The target was a bacterial ribbon-helix-helix domain protein, the antitoxin component of a toxin-antitoxin system.

Target sequence (residues cited without a prefix): MKIRIEADVLSGTAAEIMDQLRGRAFDPTEFPDTESYIWFLQNNVIRTTGLEFPLPEGDVEQQARFIFDRLSKIGALTILEG

Starting antibody Fv (heavy chain H: and light chain L:, each numbered sequentially): VH: EVQLVESGGGLVQPGGSLRLSCAASGFTVSSYMMHWVRQAPGKGLEWVGALNSEGVTLYNSNLKSRFTISRDTSKNTVYLQMNSLRAEDTAVYYCARFPVLSFLTSADYWGQGTLVTVSS VL: DIQMTQSPSSLSASVGDRVTITCRASESIDYYLSWYQQKPGKAPKLLIYNTNKLQSGVPSRFSGSGSGTDFTLTISSLQPEDFATYYCKQDYNTPLTFGQGTKVEIK

In silico complex, binder last:
Amino acid sequence: MKIRIEADVLSGTAAEIMDQLRGRAFDPTEFPDTESYIWFLQNNVIRTTGLEFPLPEGDVEQQARFIFDRLSKIGALTILEG
Amino acid sequence: EVQLVESGGGLVQPGGSLRLSCAASGFTVSSYMMHWVRQAPGKGLEWVGALNSEGVTLYNSNLKSRFTISRDTSKNTVYLQMNSLRAEDTAVYYCARFPVLSFLTSADYWGQGTLVTVSS
Amino acid sequence: DIQMTQSPSSLSASVGDRVTITCRASESIDYYLSWYQQKPGKAPKLLIYNTNKLQSGVPSRFSGSGSGTDFTLTISSLQPEDFATYYCKQDYNTPLTFGQGTKVEIK
């Protein structure tokens, strides 16, 4: 998987890309694992936009792929390779 | 390139109505959360409201009953319908696209604004 | 609603001066704070997002700091083109709210 956020290109599995984003957090110690960062992204989208933003059932990889797909559709990032 | 162009401002009497338009180019308005912000002459910025990509509207509570935000996807345009206008509604009205997840993206777009004057 | 209070409301400074503007939120907004510059007759321009991140094309003399309720915009060496009004905006919750602004005048 490869995504672009503004000028940055991130590559890996969806979970690996989500971990790269977690490492860029304002306070990375706030998020002990990838799952906690996925919950953070979901809550942030809901709180700031009022959108329904459910997470699918599945493991971290499946949830990360769903989140990236939804973020792409609302213009927050571009998926370059699936 | 992303552009936002407001129109429909002008002079209106108290109690009147006016519809502002925000024509967008370079992106599809229905995919983004679109905002209206106003600025009275010599005053600060005030958020008016927004329309999200699912069509849900959010308003400044003091303006909710008099103002309505809508869009026309076929014209790629967002509207601000203003009713029962008062002198304190005199302002430059901006449309804006603020980023979702502002900690990941910084893309911030404003139009140049349209002036609404409410005067006898 | 989250109220944003800026200080000072206006200031005058010389070219080369260090300028500091503060913004206080009525409740915690974590780090969801933006700084804008507005010149007369123009739309606001984003300078700083997420407390301390510079928008593309913004000079490095601009910096931001803070968290929670107390935030600061700093201009390390004021330039003539920095004559403007500066606003903070909280991005934590709707309604989005702005500070009342700080007018910076060059002596």

All structures and binding outcomes were computed predictions rather than measurements.

## Step 1: H:Ser53 and H:Phe103

Substituting H:serine 53 to valine and H:phenylalanine 103 to tryptophan made no appreciable difference to predicted binding. Valine packed more fully against Leu51 and Ile74, while tryptophan added Val45 to the ring's existing partners, Phe40, Leu41 and Asn44. Losses elsewhere, including the hydrogen bond from H:Glu54 to the Glu52 backbone, may have offset these gains. The starting design was retained.

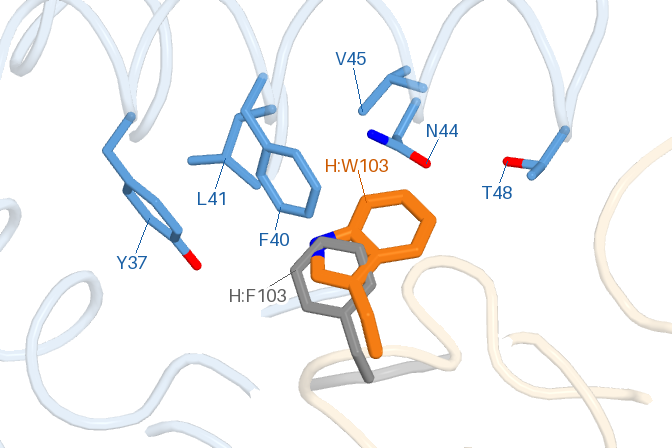
H:Phe103 (gray) to tryptophan (orange), with target residues in blue, including Phe40, Leu41, Asn44 and Val45. Each close-up shows one of several predicted models, with close polar atoms joined by dashes; a bond that most other predictions lack is treated as absent in the text.

## Step 2: H:Leu101

Compared with the starting design, H:leucine 101 to phenylalanine was computed to bind worse and was discarded. Leucine had lain against Asn44, Val45 and Leu71. The ring gave up Asn44 and reached Thr49, Ile74 and Ala76, while H:Val100 lost Thr49, suggesting that the extra bulk crowded its neighbour.

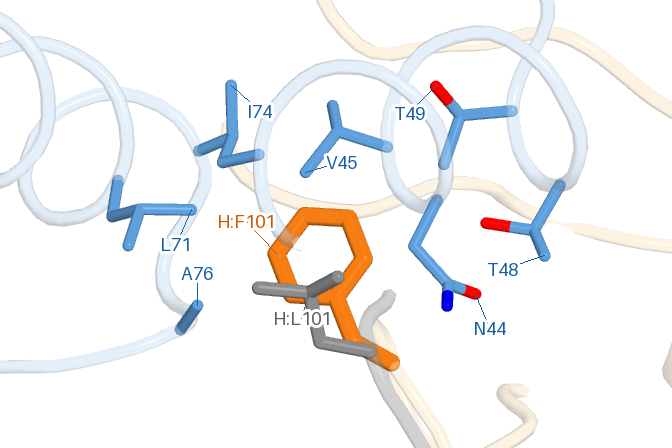
H:Leu101 to phenylalanine, among target residues Val45, Thr49, Leu71, Ile74 and Ala76.

## Step 3: H:Ala107

For H:alanine 107 to lysine, the verdict was improved predicted binding, and the substitution was carried forward. Both residues hydrogen-bonded to Glu6 through their backbone, so direct contacts did not explain the gain. A positive charge near this acidic residue may have helped, although no salt bridge appeared.

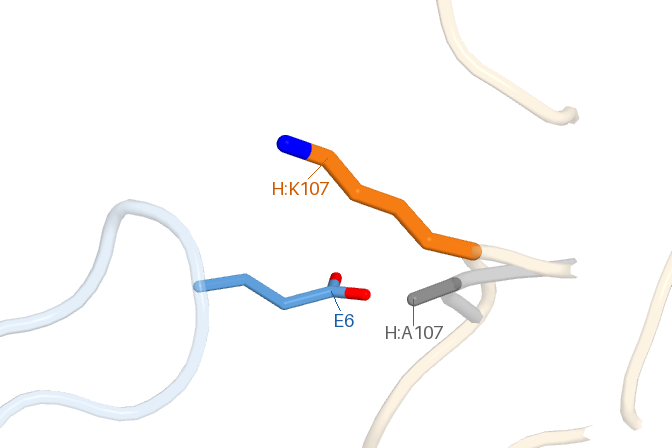
H:Ala107 to lysine, beside the target's Glu6.

## Step 4: H:Asn52

After substitution of H:asparagine 52 to arginine, binding was expected to fall sharply, and asparagine was kept. Arginine preserved the hydrogen bond to the Thr49 backbone but lay against Thr49 and Gly50 instead of Leu51. H:Met33 lost Thr49, and H:Glu54 lost both its Glu52 hydrogen bond and its Arg70 salt bridge. The long cationic side chain probably disrupted this polar network.

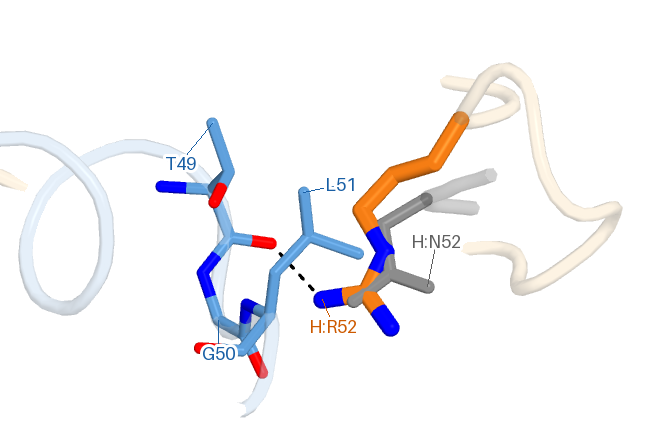
H:Asn52 to arginine, with target residues Thr49, Gly50 and Leu51.

## Step 5: H:Leu104 and L:Tyr49

Against the best design so far, H:leucine 104 to isoleucine with L:tyrosine 49 to leucine was predicted to leave binding essentially unchanged. Isoleucine settled against Ile5, which leucine had only grazed, and neither residue at the light-chain framework position engaged the target consistently. H:Val100 and H:Thr105 gained Ala76 as H:Val100 lost Thr49, apparently an even exchange. Neither substitution was kept.

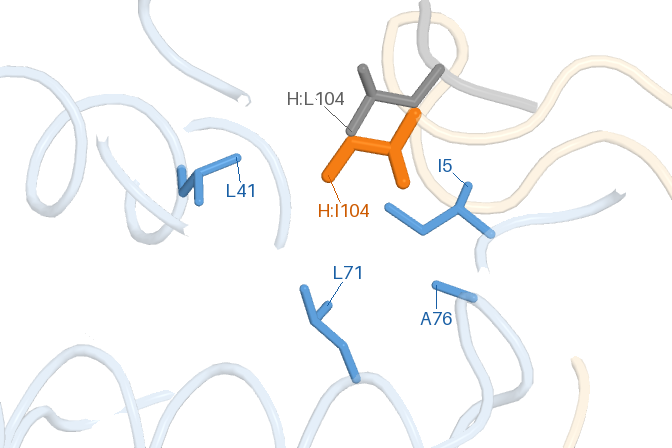
H:Leu104 to isoleucine, with target residues Ile5, Leu41, Leu71 and Ala76.

## Step 6: L:Tyr92

The modelled effect of L:tyrosine 92 to tryptophan on binding was neutral, so tyrosine remained. Each residue rested against Arg47 and hydrogen-bonded to it through the binder's backbone. The larger ring seemed to offer nothing further.

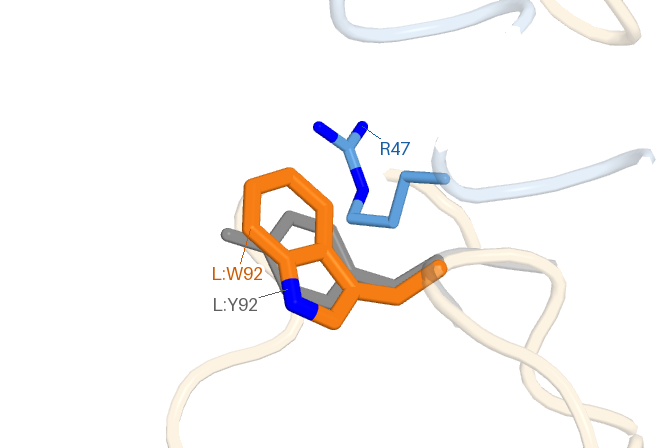
L:Tyr92 to tryptophan, beside the target's Arg47.

## Step 7: H:Ser53, H:Glu54 and H:Leu104

Together, H:serine 53 to asparagine, H:glutamate 54 to histidine and H:leucine 104 to aspartate amounted to a predicted loss for binding and were dropped. Asparagine gained packing against Leu51 and Ile74, but histidine kept only Leu51, forfeiting the bonds to Glu52 and Arg70. Aspartate merely brushed Arg24, and the adjacent H:Phe103 traded Phe40 and Asn44 for Ile5 and Leu21. Either disturbance could have been responsible.

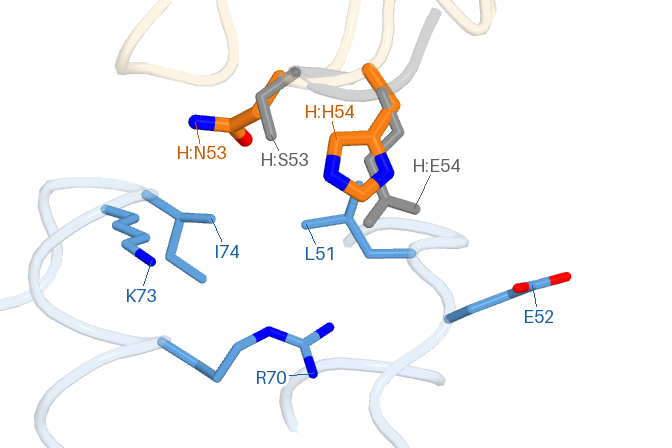
H:Glu54 to histidine and H:Ser53 to asparagine, with target residues Leu51, Glu52, Arg70 and Ile74.

## Step 8: H:Ser31, L:Asn93 and L:Thr94

Relative to the best design so far, H:serine 31 to lysine, L:asparagine 93 to alanine and L:threonine 94 to leucine gave better computed binding, and all three were adopted. Lysine lay along Lys73, Ile74 and Gly75, which serine had scarcely reached. Alanine maintained the Arg47 contact, and leucine replaced threonine's marginal contacts with packing against Thr48 and Thr49. Fuller coverage plausibly outweighed the loss of the H:Val100 contact with Ile74 and the L:Tyr32 hydrogen bond to Asn44, though no single substitution could be credited.

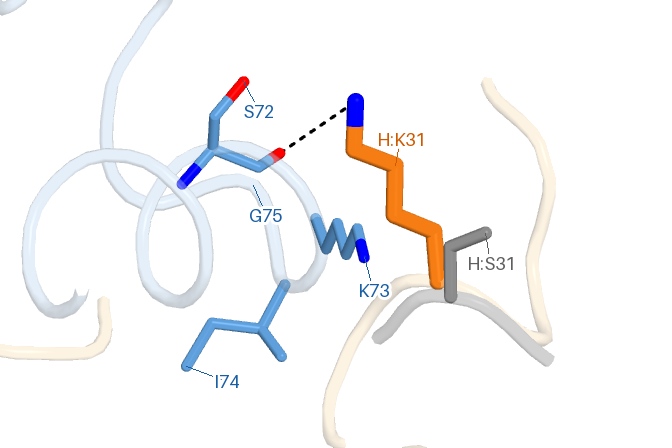
H:Ser31 to lysine, with target residues Ser72, Lys73, Ile74 and Gly75.

## Step 9: L:Tyr92 and L:Leu94

With L:tyrosine 92 to phenylalanine and L:leucine 94 to valine, predicted binding held steady, and the pair was not retained. Phenylalanine preserved both interactions with Arg47, implying that the hydroxyl mattered little. Valine kept Thr48, lost Thr49 and formed a backbone-to-backbone hydrogen bond with Arg47, which may have compensated.

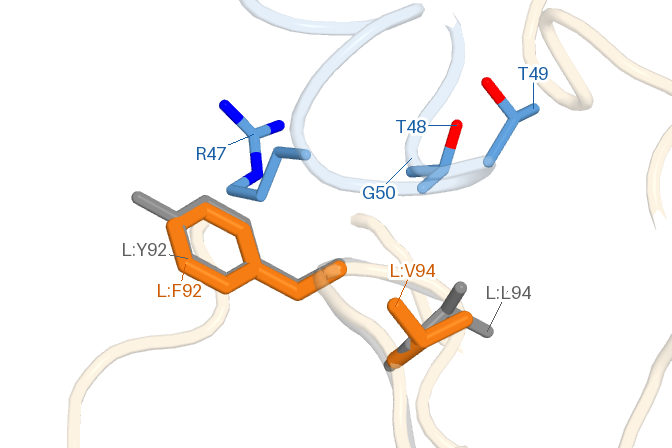
L:Leu94 to valine and L:Tyr92 to phenylalanine, with target residues Arg47, Thr48 and Thr49.

## Step 10: H:Tyr32

Following substitution of H:tyrosine 32 to glutamate, expected binding was reduced, and tyrosine stayed. Its ring had covered Gly75, whereas glutamate made only glancing contact there, and H:Lys31 lost Lys73 and Ile74. Glycine leaves the backbone exposed, a surface that probably suited a flat ring better than a flexible, charged group.

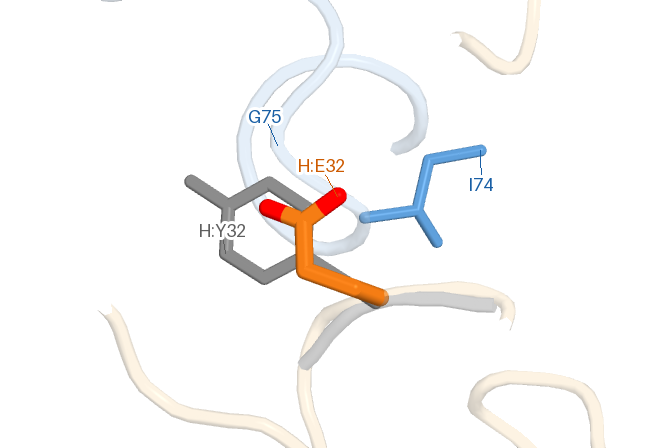
H:Tyr32 to glutamate, beside target residues Ile74 and Gly75.

## Step 11: H:Ser53 and H:Leu101

Against the best design so far, H:serine 53 to aspartate with H:leucine 101 to asparagine was predicted to give a much poorer binder and was rejected. Aspartate gained an Arg70 salt bridge and contact with Ile74, but asparagine lost all of leucine's packing against Leu41, Asn44, Val45 and Leu71. Hydrogen bonds from H:Glu54 to Glu52 and H:Lys107 to Glu6 also disappeared. Vacating the largely hydrophobic patch was the likelier cause, although it was not tested alone.

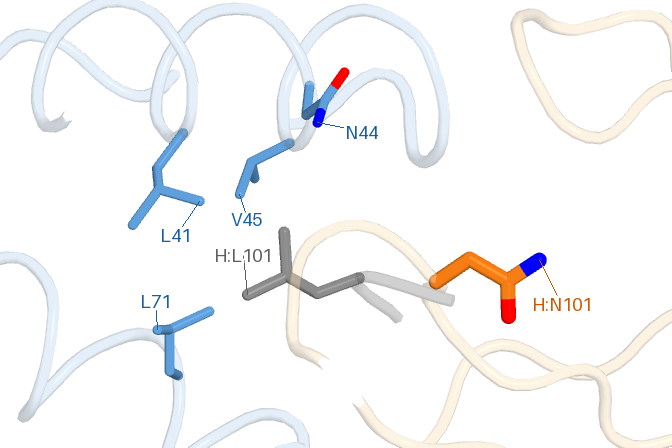
H:Leu101 to asparagine, with target residues Leu41, Asn44, Val45 and Leu71.

## Step 12: H:Tyr32 revisited

The effect of H:tyrosine 32 to threonine was a reduction in modelled binding, so it was not adopted. Threonine lost Gly75 and only skirted Ile74, while H:Lys31 again lost Lys73 and Ile74. Since neutral and acidic replacements behaved alike, removal of the ring seemed a better explanation than charge.

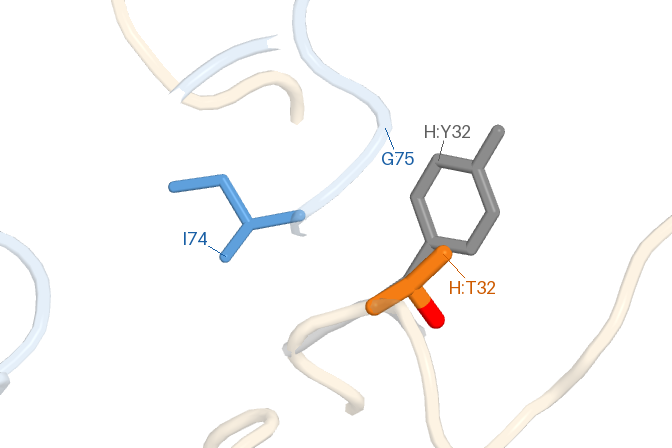
H:Tyr32 to threonine, beside target residues Ile74 and Gly75.

## Step 13: H:Asn52, H:Thr105 and L:Tyr92

Taken together, H:asparagine 52 to proline, H:threonine 105 to alanine and L:tyrosine 92 to phenylalanine were a loss for predicted binding and were set aside. Alanine and phenylalanine preserved the contacts with Glu6 and Arg47, respectively. Proline, which cannot donate a hydrogen bond, lost the link to the Thr49 backbone, and H:Glu54 lost its bond to Glu52. As in step 4, this pointed to a role for H:Asn52 in organising its loop.

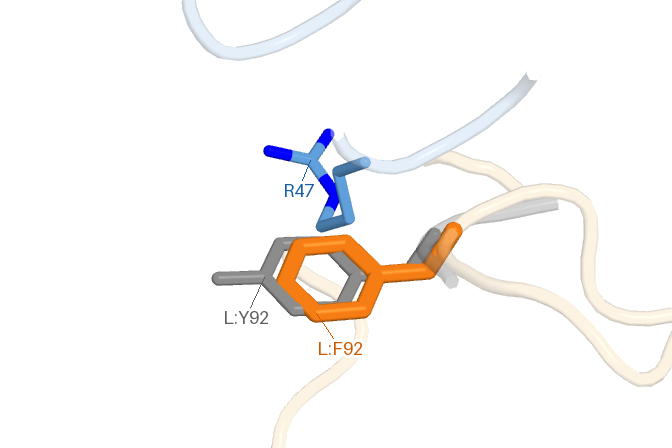
L:Tyr92 to phenylalanine, beside the target's Arg47.

## Step 14: L:Asn52

Compared with the best design so far, L:asparagine 52 to tyrosine was about equivalent in computed binding and was not kept. Tyrosine turned a marginal contact with Phe26 into packing, while H:Leu101 lost Asn44. Further coverage of Phe26, already a partner of L:Tyr31, apparently brought little net benefit.

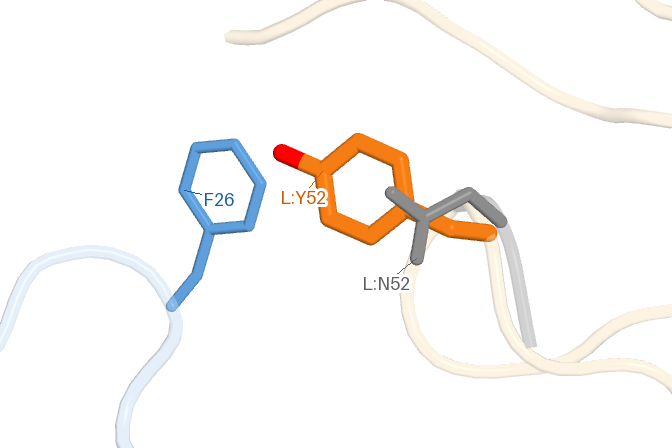
L:Asn52 to tyrosine, beside the target's Phe26.

## Step 15: H:Ser53, H:Glu54 and L:Ala93

For H:serine 53 to leucine, H:glutamate 54 to tyrosine and L:alanine 93 to valine, the verdict was greatly worsened predicted binding, and none was retained. Leucine packed against Leu51 and Ile74, and valine kept Arg47. Tyrosine, however, exchanged the Arg70 salt bridge for a hydrogen bond and lost the Glu52 backbone, while H:Lys31 lost Lys73 and Ile74. Both the missing charge and the added bulk may have contributed.

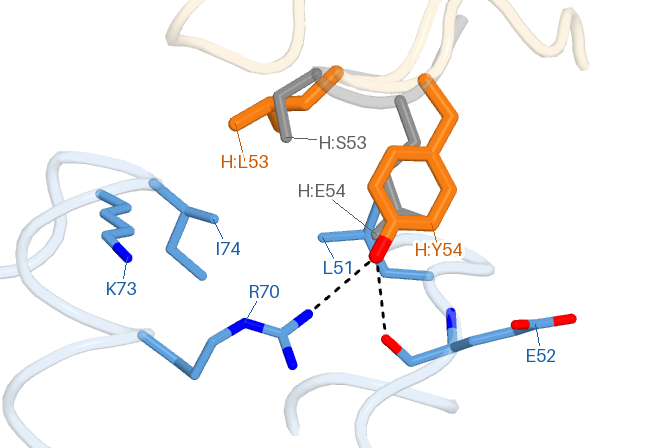
H:Glu54 to tyrosine and H:Ser53 to leucine, with target residues Leu51, Glu52, Arg70 and Ile74.

## Step 16: H:Val56 and L:Tyr32

After substitution of H:valine 56 to threonine and L:tyrosine 32 to phenylalanine, binding was expected to improve, and both were carried forward. Neither residue at the heavy-chain position made lasting target contact, and both light-chain rings lay against Phe40. H:Val100 regained Ile74, but that had also occurred in steps without improvement, so the contacts left the gain unexplained. Shedding a hydroxyl that no longer bonded to Asn44 was one possible contribution.

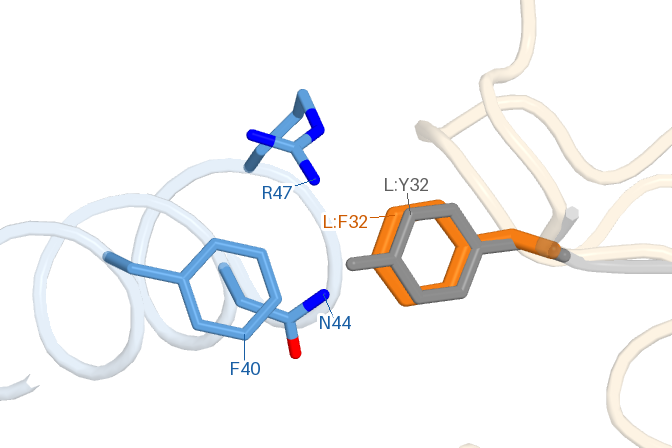
L:Tyr32 to phenylalanine, with target residues Phe40, Asn44 and Arg47.

## Step 17: H:Ser106, L:Tyr92 and L:Leu94

Against the best design so far, H:serine 106 to glycine, L:tyrosine 92 to phenylalanine and L:leucine 94 to tyrosine were predicted to yield a far poorer binder and were discarded. Glycine removed a side-chain hydrogen bond to Glu6. Both light-chain positions lost backbone hydrogen bonds to Arg47, L:Tyr94 lacked leucine's Thr49 contact, and H:Glu54 lost Glu52. New hydrogen bonds to Thr48 and Glu6 evidently did not compensate. Because L:Phe92 had been tolerated in step 9, the flexible glycine or bulky tyrosine seemed the likelier cause.

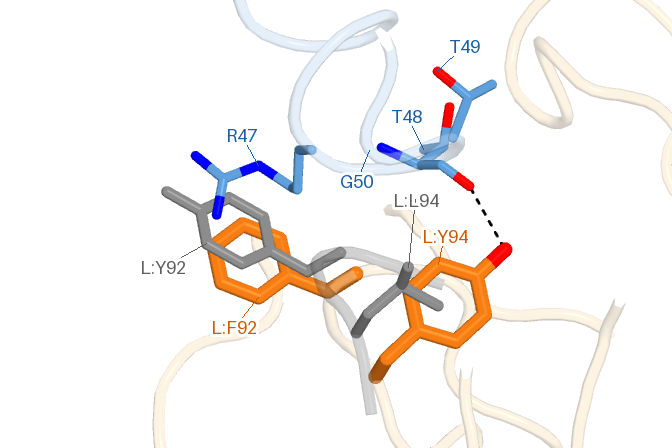
L:Leu94 to tyrosine and L:Tyr92 to phenylalanine, with target residues Arg47, Thr48 and Thr49.

## The resulting design and the target's preferences

The best design overall emerged from step 16 and carried H:Lys31, H:Thr56, H:Lys107, L:Phe32, L:Ala93 and L:Leu94. It was predicted to bind far better than the starting design, with a confidently modelled interface.

Final sequence: VH: EVQLVESGGGLVQPGGSLRLSCAASGFTVSKYMMHWVRQAPGKGLEWVGALNSEGTTLYNSNLKSRFTISRDTSKNTVYLQMNSLRAEDTAVYYCARFPVLSFLTSKDYWGQGTLVTVSS VL: DIQMTQSPSSLSASVGDRVTITCRASESIDYFLSWYQQKPGKAPKLLIYNTNKLQSGVPSRFSGSGSGTDFTLTISSLQPEDFATYYCKQDYALPLTFGQGTKVEIK

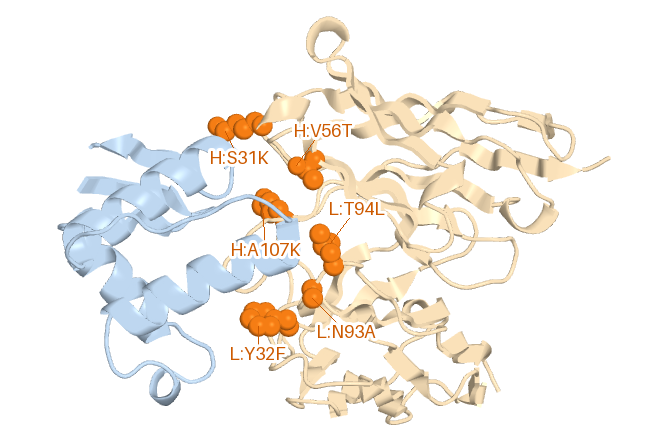
The final complex, with the target pale blue, the binder pale orange and the side chains that differ from the start as orange spheres.

The predictions favoured a hydrophobic centre of moderate bulk: H:Val100 against Thr49 and Ile74, H:Leu101 against Leu41 and Leu71, and an aromatic ring such as H:Phe103 against Phe40, Leu41 and Asn44. Around it, they favoured specific polar partners, namely the short amide of H:Asn52 for the Thr49 backbone, the carboxylate of H:Glu54 for Arg70 and the Glu52 backbone, and the hydroxyl of H:Ser106 for Glu6, with the basic H:Lys107 nearby.

Elsewhere, the models preferred the ring of H:Tyr32 over Gly75 and accepted other aromatics in place of L:Tyr92 beside Arg47. The long H:Lys31 along Lys73 and Ile74, the aliphatic L:Leu94 against Thr48 and Thr49, and L:Phe32 against Phe40 were each favoured as part of a combination.

Designs fared worse when they replaced H:Leu101 with an aromatic or polar residue, removed the H:Tyr32 ring, or substituted H:Asn52 or H:Glu54. Added contact alone was often neutral, and the predictions favoured extending the packing only while the hydrophobic centre and these polar anchors stayed intact.